Client: The target is a DUF2147 domain-containing protein from Bacteroidota. Which sequences are we discussing?

Consultant: Target sequence: MILDKIRPVFFAILALAFFHSSSFAAGTDPLIGVWYNQDKDAKIEIYKCGEKFCGKIVWLKNPKDDAGKEKLDTKNPDKDLRSKPIMGINLLKGFTAEGDGEYEGGTIYNPKEGKTYSCELKLKKAGKQLKVRGYIGISLIGKTQYWDRAE
Starting binder, 68 residues: EEIYEIKVKDFKSDEEFMEYLMEQLQEMRDEPDSPEARALLELYDALRNGDDYDAWLDENGILKFRRV

Structure prediction before any mutation:
Amino acid sequence: MILDKIRPVFFAILALAFFHSSSFAAGTDPLIGVWYNQDKDAKIEIYKCGEKFCGKIVWLKNPKDDAGKEKLDTKNPDKDLRSKPIMGINLLKGFTAEGDGEYEGGTIYNPKEGKTYSCELKLKKAGKQLKVRGYIGISLIGKTQYWDRAE
Amino acid sequence: EEIYEIKVKDFKSDEEFMEYLMEQLQEMRDEPDSPEARALLELYDALRNGDDYDAWLDENGILKFRRV
């Protein structure tokens, strides 16, 4: 008698837990994935880092320099990072979703220059393209790249 | 592909930049065909239409602008 009355309540609690478990798909934000940069000479994996989004280099078209050595982050303003490979650096940091496929508040590091820019991202073409706008100071003074989804 | 040049100063916000553009356009109303007036109009038109563009400051503090 008591077990019969407890079973429906226990099953309803499990059903609610399954609804909450199905929300585990929250990590499938359309920004997440692998992207070709504009020049198609790198792939950047965008991933969730805490509650924000980050991005790291996961592939280089030309990973070696003219001497056949792994390309290093030689222009980095931090002297301790200059001997580290460019492969695997986190060049995108700190992006927050703002809705409508827009992500703001983050930065982009350009290892070719050794410089970091404020950055805004916008998903385009049903999530197949990413508009990447880097700027210093105000956002109206900046440059735009388009990255294509790789995977 | 055409790069335009605009003499600028420091700005603290997008709103201040827009106010500067409108002021410069008003000051140039008697010189509508000058290279400077054409540059201001092209940038204003891109901003108003939501067109994509690149803008940057060169080493002399001059704003460079091109449509993308």
Every structure and every effect on binding discussed here is a reasonable guess from a structure prediction model, not a laboratory measurement.

Client: The first mutant is Asp14Gln/Tyr53Arg/Asp54Asn. What do the old residues touch?

Consultant: Asp14, on the binder's first helix, hydrogen-bonds to target Ser139 and to the backbone of Ser139 and Leu140, and packs on Leu140. Tyr53, on the second strand, packs on Arg133 and Leu140, with a backbone hydrogen bond to Arg133 and a side-chain one to the backbone of Leu140. Its neighbour Asp54 packs on Lys143 and bonds to the backbone of Thr144. The mutant is predicted to be deleterious, and the starting design stays the best. The model no longer settles on a binding mode, so there are no new contacts to read. One likely factor is charge: Arg53 would sit near the target's own Arg133.

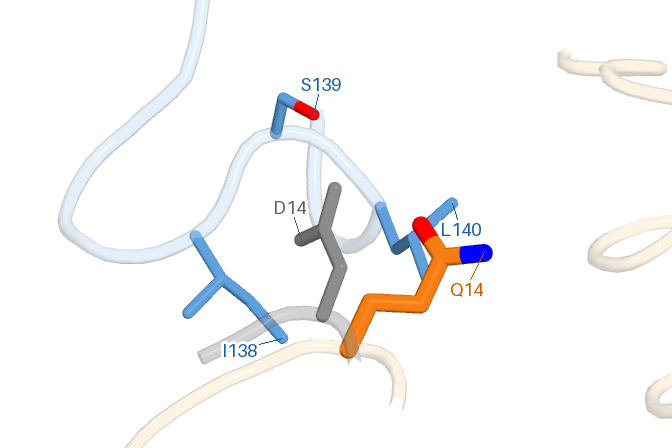
Asp14Gln laid onto the earlier design's pose, near target Ile138, Ser139 and Leu140; the old side chain is gray, the new one orange and the target's residues blue. In every panel, a dashed line is a polar contact in that particular model; only those that persist from model to model count as bonds in the text.

Client: Next is Phe17Glu/Asp52Ile/Trp56Phe, again on the starting design.

Consultant: Phe17, on the first helix, packs on target Ile138, Leu140 and Ile141. Asp52, in the loop before the second strand, forms a salt bridge with Lys131 and a hydrogen bond to Tyr146. Trp56, on that strand, packs on Lys143. The predicted effect of the three changes is negative, and again no dependable pose emerges. Glu17 would probably put a charge among greasy target residues, while Ile52 cannot pair with Lys131, but the mutant doesn't show which change matters most.

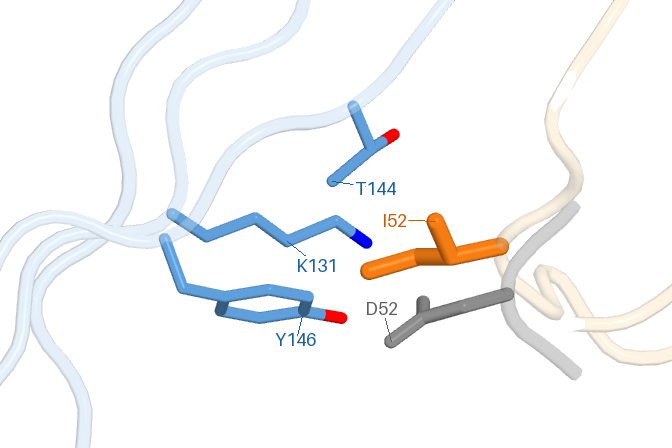
Asp52Ile laid onto the earlier design's pose, near target Lys131, Thr144 and Tyr146.

Client: And Phe11Leu/Ala55Phe?

Consultant: Phe11, in the loop before the first helix, only grazes target Ile138. Ala55, on the second strand, shares a backbone-to-backbone hydrogen bond with Gly142. This mutant too is predicted to be deleterious, with its placement on the target left uncertain. The bulk of Phe55 where a small alanine sat is a plausible cause, though Phe11Leu came with it.

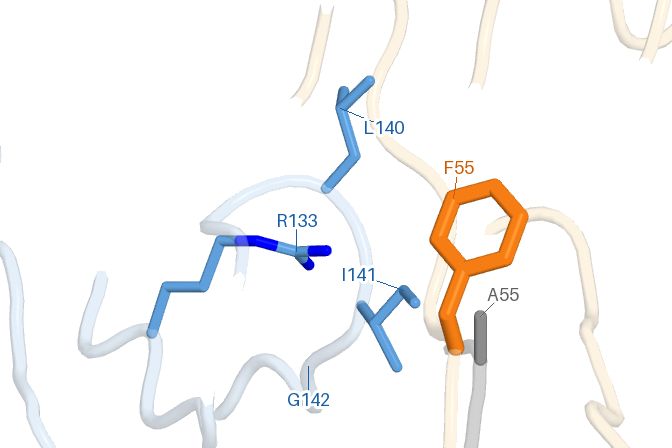
Ala55Phe, near target Arg133, Leu140, Ile141 and Gly142.

Client: Phe11 and Asp14 come up again, now as Phe11Pro/Asp14Asn. Does losing the charge at 14 matter?

Consultant: Both old residues work as already described: a light touch on Ile138 from Phe11, and hydrogen bonds plus packing from Asp14. The mutant is predicted to be strongly beneficial and becomes the best design so far, so Pro11 and Asn14 are carried forward. Pro11 now packs on Ile138, and Asn14 keeps every contact Asp14 had. The negative charge therefore seems unnecessary at 14, but so small a change in contacts doesn't account for so large a gain.

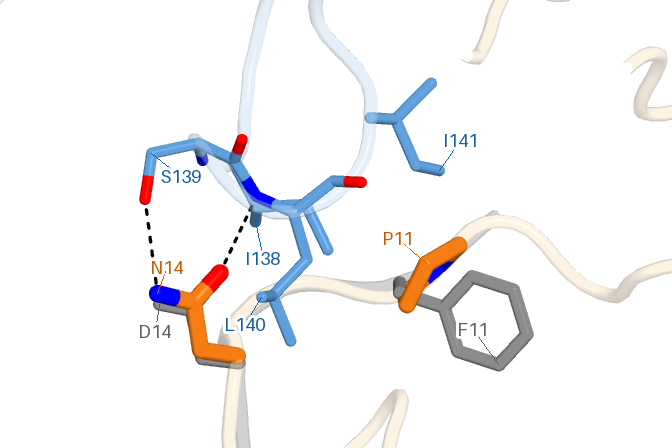
Asp14Asn and Phe11Pro, near target Ile138, Ser139, Leu140 and Ile141.

Client: On that design, consider Asn14Phe/Phe17Met/Asp54Tyr.

Consultant: Asn14 holds Ser139 and Leu140, Phe17 covers Ile138, Leu140 and Ile141, and Asp54 reaches Lys143 and Thr144. The predicted effect of replacing all three is strongly negative, so the best design so far is unchanged. The model finds no reliable pose. Phe14 has no polar group to replace Asn14's hydrogen bonds, which probably contributes, but the three changes can't be separated.

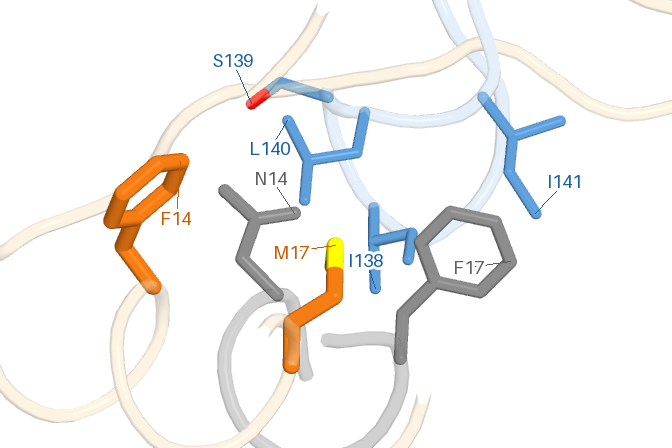
Phe17Met and Asn14Phe laid onto the earlier design's pose, near target Ile138, Ser139, Leu140 and Ile141.

Client: What about residues away from the target, as in Glu27Leu/Glu42Lys?

Consultant: Glu27 is on the first helix and Glu42 on the second, and neither has a steady contact with the target. Even so, the mutant is predicted to be deleterious and is not kept. Leu27 and Lys42 don't touch the target either, so the contacts offer no explanation.

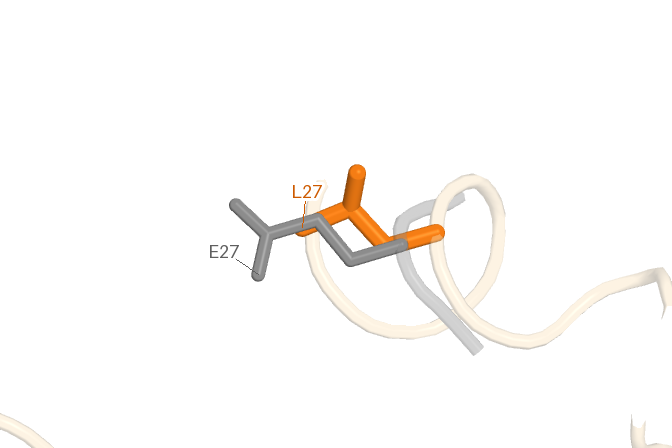
Glu27Leu, with no target residue close enough to be drawn.

Client: Then Asn14Gly/Met18Phe, both on the first helix.

Consultant: Asn14 supplies the hydrogen bonds to Ser139 and Leu140, and Met18 packs on Leu140. Together these mutations are predicted to be highly deleterious, and the best design so far stands. The binding mode is lost from the prediction. Glycine has no side chain with which to make Asn14's bonds, a likely part of the problem, while the share due to Phe18 is unknown.

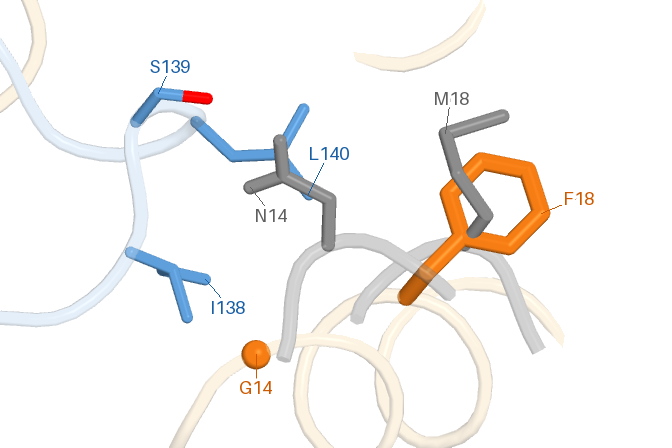
Asn14Gly and Met18Phe, near target Ile138, Ser139 and Leu140.

Client: How does Lys9Pro/Asp54Ile fare?

Consultant: Lys9, in the loop before the first helix, has no steady target contact. Asp54 packs on Lys143 and hydrogen-bonds to the backbone of Thr144. A strongly negative effect is predicted, so neither mutation is carried forward. No trustworthy pose remains to compare. Ile54 can neither make that hydrogen bond nor offer a negative charge near Lys143, which may be the reason, although Lys9Pro is not cleared.

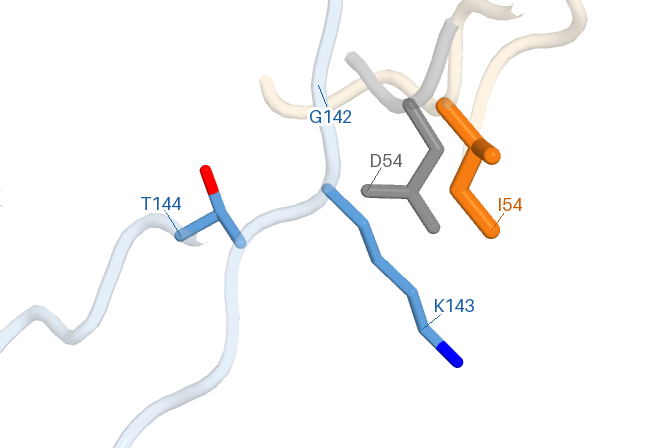
Asp54Ile, near target Gly142, Lys143 and Thr144.

Client: Perhaps a polar residue suits 54 better. The mutant is Asp54His/Leu57Val.

Consultant: Asp54 has the same two partners, and Leu57, further along the strand, just brushes Ile141. This pair is also predicted to be far worse than the best design so far, which remains in place. Once more the model commits to no pose. Histidine is polar but lacks aspartate's negative charge, so charge near Lys143 may matter here; Leu57Val clouds the reading.

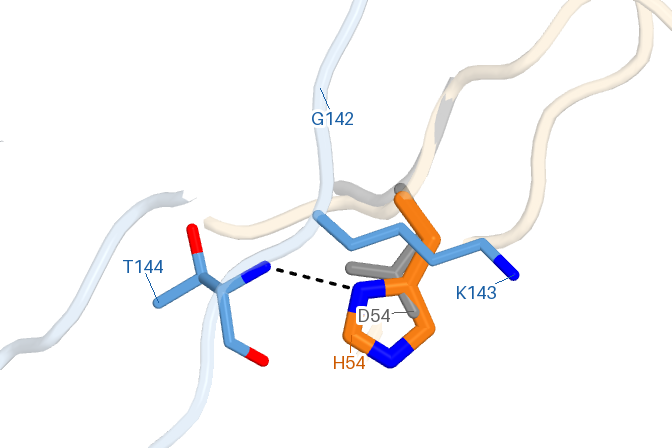
Asp54His, near target Gly142, Lys143 and Thr144.

Client: Now two greasy swaps, Leu47Ile/Val68Leu.

Consultant: Leu47, on the second helix, lightly touches Leu140, and Val68, at the binder's end, has no steady target contact. The mutant is predicted to be beneficial and becomes the best design so far, carrying Ile47 and Leu68 forward. Ile47 now packs on Leu140 and Leu68 on Thr144. Elsewhere, Asp52 gains packing on Lys131, and Tyr53 gains packing on Arg133 and a further hydrogen bond to it, while Ala55 loses its packing on Ile141. Leucine is larger than valine, which may help position 68 reach the target.

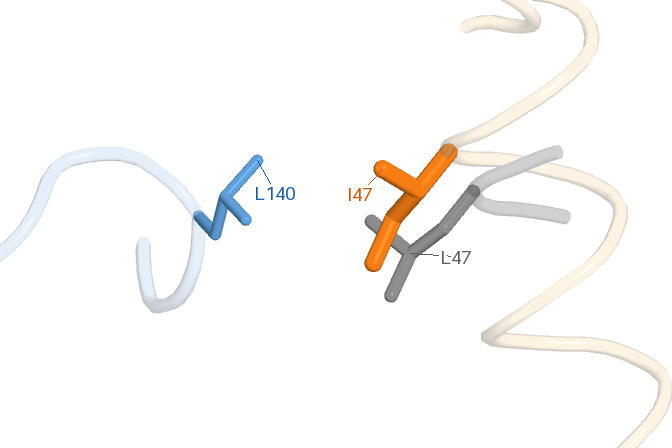
Leu47Ile, near target Leu140.

Client: Pro11Phe/Leu41Arg puts the original Phe11 back. Is Pro11 needed?

Consultant: Pro11 packs on Ile138, and Leu41, on the second helix, touches nothing on the target. The predicted effect is neutral, so the best design so far keeps Pro11 and Leu41. Phe11 only skims Ile138 and Ile141, and Arg41 makes no contact. This suggests proline is not essential at 11, and that Asn14 may have brought much of the earlier gain, unless Leu41Arg is hiding a loss.

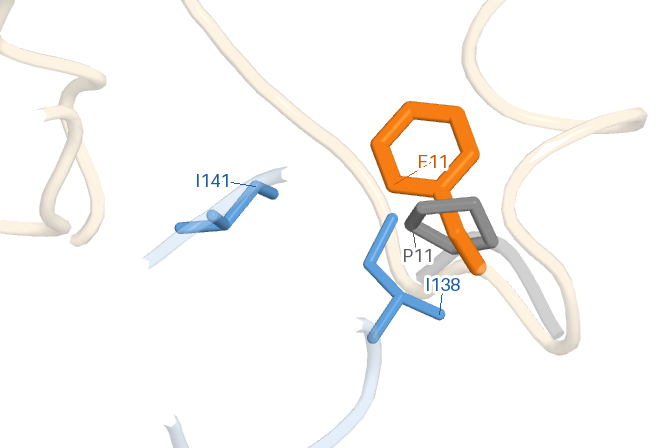
Pro11Phe, near target Ile138 and Ile141.

Client: Position 54 again, in Asp54Ala/Trp56Phe.

Consultant: Asp54 packs on Lys143 and bonds to Thr144's backbone; Trp56 also packs on Lys143. The mutant is predicted to be severely deleterious and is dropped. It leaves no clear pose. Alanine cannot supply aspartate's hydrogen bond or charge, but this mutant alone doesn't rule out Trp56Phe as the culprit.

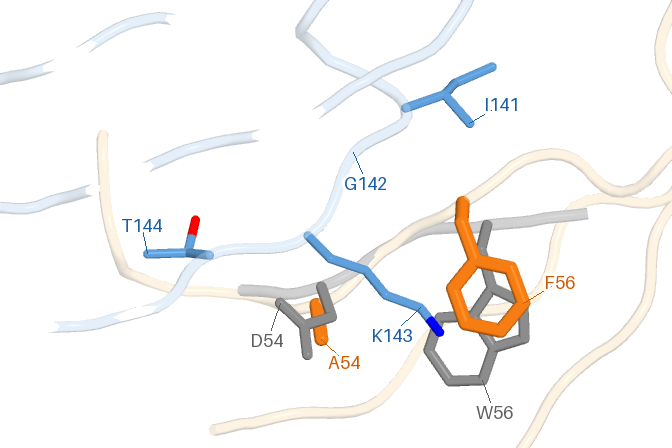
Asp54Ala and Trp56Phe laid onto the earlier design's pose, near target Ile141, Gly142, Lys143 and Thr144.

Client: Can Ile47Leu/Trp56Phe help settle that?

Consultant: It keeps Asp54 while changing Ile47, which packs on Leu140, and Trp56, which packs on Lys143. The model rates it neutral, and the best design so far is retained. Leu47 just grazes Leu140, and Phe56 lies lightly against Ile141 instead of Lys143. Ala55 and Leu57 gain packing on Ile141, while Asp52 loses packing on Lys131 and Tyr53 loses its packing and one hydrogen bond at Arg133. Phe56 thus looks tolerable, which points to Asp54Ala as the likelier source of the previous loss.

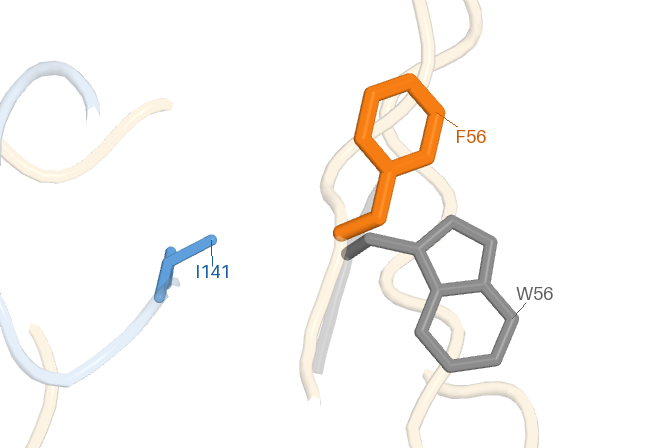
Trp56Phe, with the old binder laid onto the new pose, near target Ile141.

Client: Threonine is polar too. What of Ser13His/Asn14Thr?

Consultant: Ser13, just before the first helix, brushes Ile138, and Asn14 makes its usual bonds to Ser139 and Leu140. The predicted effect is strongly negative, so Ser13 and Asn14 stay. The pose can't be trusted. Threonine can hydrogen-bond but is shorter than asparagine, so polarity alone may not be enough at 14; His13 could also be to blame.

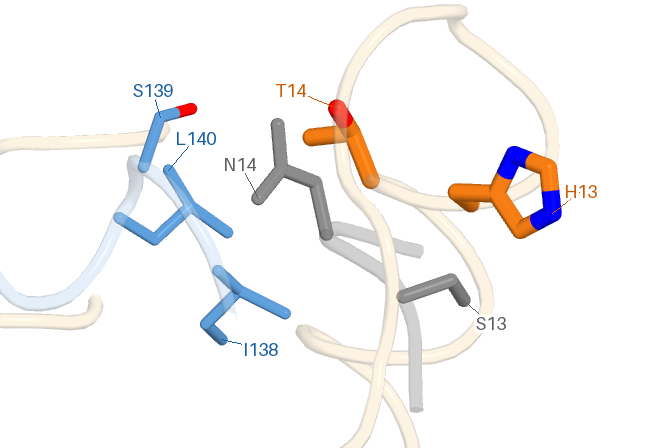
Asn14Thr and Ser13His, near target Ile138, Ser139 and Leu140.

Client: And Asp52Pro/Ala55Val?

Consultant: Asp52 packs on Lys131 and Tyr146, with a salt bridge to the first and a hydrogen bond to the second. Ala55 pairs with Gly142 through its backbone. The mutant is predicted to be highly deleterious and goes no further. This time the pose is readable: Pro52 packs only on Tyr146, while Val55 packs on Ile141 and keeps the Gly142 bond. Leu68 also loses Thr144. The likeliest cost is the missing negative charge opposite Lys131.

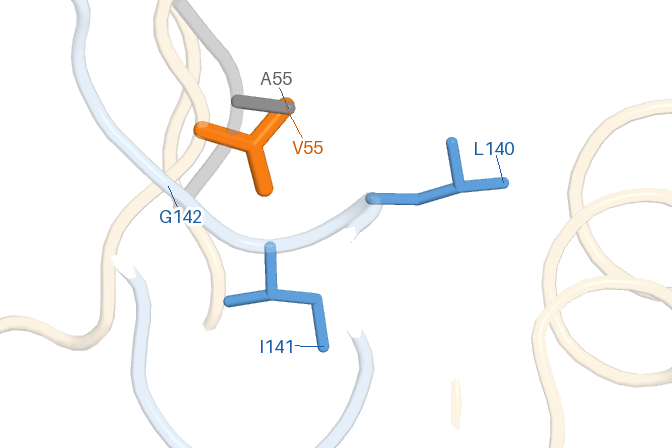
Ala55Val, near target Leu140, Ile141 and Gly142.

Client: A larger residue at 55 now, in Ala55Tyr/Leu68Val.

Consultant: Ala55 has its backbone bond with Gly142, and Leu68 packs on Thr144. Far weaker binding is predicted, and the best design so far holds. The model offers no confident placement. Valine at 68 was present in earlier designs with a clear pose, so suspicion falls on the bulk of Tyr55, as it did with Phe55.

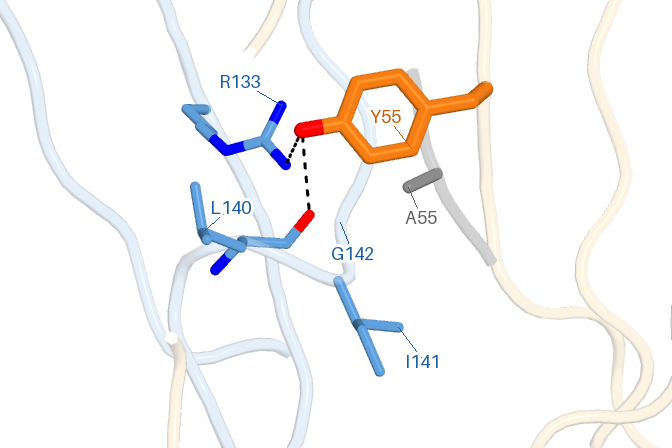
Ala55Tyr, near target Arg133, Leu140, Ile141 and Gly142.

Client: Phe17Tyr/Ile47Lys/Asp54Glu includes two conservative swaps. Does that help?

Consultant: Phe17 packs on Ile138, Leu140 and Ile141, Ile47 on Leu140, and Asp54 on Lys143, with its bond to Thr144. The trio is predicted to be strongly deleterious and is not adopted. The pose dissolves, so no contact can be checked. Lys47 would bring a charge to greasy Leu140, a plausible fault, but Tyr17 and Glu54 are not exonerated.

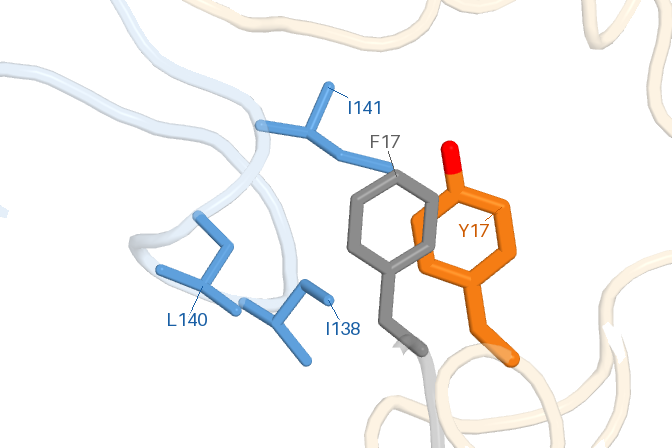
Phe17Tyr laid onto the earlier design's pose, near target Ile138, Leu140 and Ile141.

Client: Next, Glu2Lys/Ala46Leu/Arg67Pro, near both ends and on the second helix.

Consultant: None of the three old residues has a steady target contact. The predicted effect is nonetheless positive, and this mutant becomes the best design so far, with Lys2, Leu46 and Pro67 carried forward. The new residues don't touch the target either. Ala55 regains packing on Ile141, and Tyr53 gives up one hydrogen bond to Arg133 but keeps its backbone one. These shifts don't clearly explain the gain.

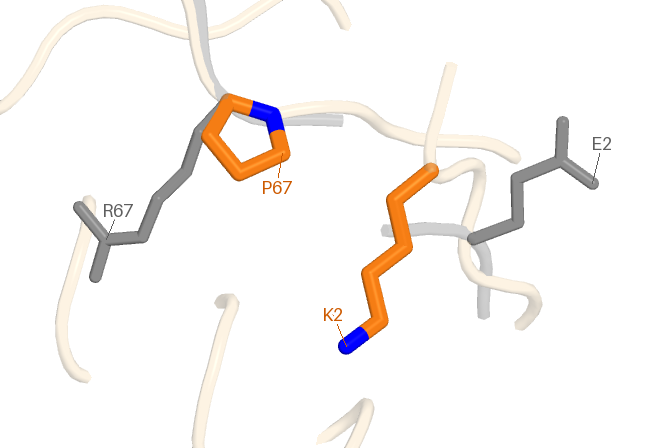
Glu2Lys and Arg67Pro, with the old binder laid onto the new pose and no target residue close enough to be drawn.

Client: On that design, Tyr53Leu/Leu68Tyr?

Consultant: Tyr53 has its backbone bond to Arg133, and its side chain packs on Leu140 and bonds to that residue's backbone. Leu68 packs on Thr144. The mutant is predicted to be far worse and is rejected. Leu53 keeps only the backbone bond; Tyr68 hydrogen-bonds to Gln38 and packs on Tyr146. Asp52 loses its packing on Lys131 and Tyr146, and Ala55 loses Ile141. Leucine has no hydroxyl to replace tyrosine's hydrogen bond, a probable part of the cost.

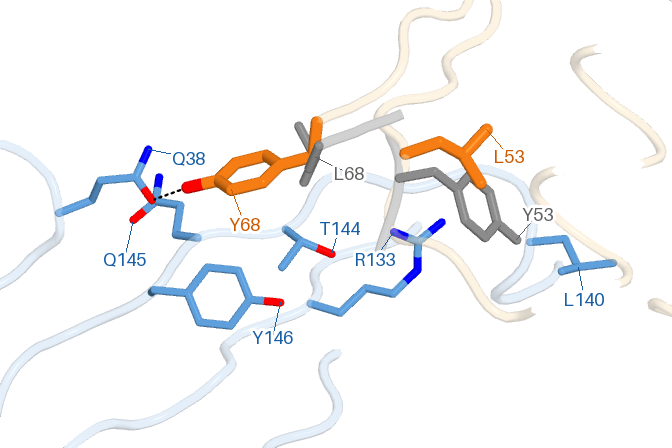
Tyr53Leu and Leu68Tyr, near target Gln38, Arg133, Leu140, Thr144, Gln145 and Tyr146.

Client: Which design finishes as the best?

Consultant: The one with Lys2, Pro11, Asn14, Leu46, Ile47, Pro67 and Leu68, predicted to be far better than the start: EKIYEIKVKDPKSNEEFMEYLMEQLQEMRDEPDSPEARALLELYDLIRNGDDYDAWLDENGILKFRPL

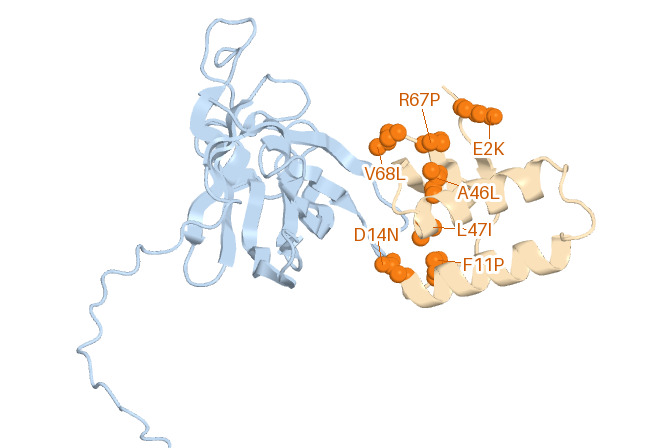
The whole final complex, target pale blue and binder pale orange, with the side chains that differ from the start as orange spheres.

Client: So what does this target want from a binder?

Consultant: The predictions favor a greasy first helix with one polar anchor. Phe17 and Met18 cover target Ile138, Leu140 and Ile141, and every mutant that changed either one lost ground, though always alongside other mutations. Position 14 wants a side chain that can bond to Ser139 and Leu140: Asn and Asp both do so, while Gln, Thr, Gly and Phe appear only in losing mutants.

The second strand and the loop before it need negative charge near the target's lysines. Asp52 faces Lys131, and Asp54 lies by Lys143 and Thr144. All six replacements tried at 54, even Glu, came in losing mutants, and the Trp56Phe comparison makes Asp54 the strongest suspect in one of them. Tyr53 appears to matter for Leu140, and position 55 seems to favor a small residue over Phe or Tyr.

Other positions look more forgiving. Phe is tolerated at 56 and at 11, and Leu or Ile can serve at 47, where a charge is a risk. Leu68 adds a modest greasy contact with Thr144. Leu63 packs on Ile141 but was never varied. Residues away from the interface still deserve care, since changes there went both ways for reasons the contacts don't reveal.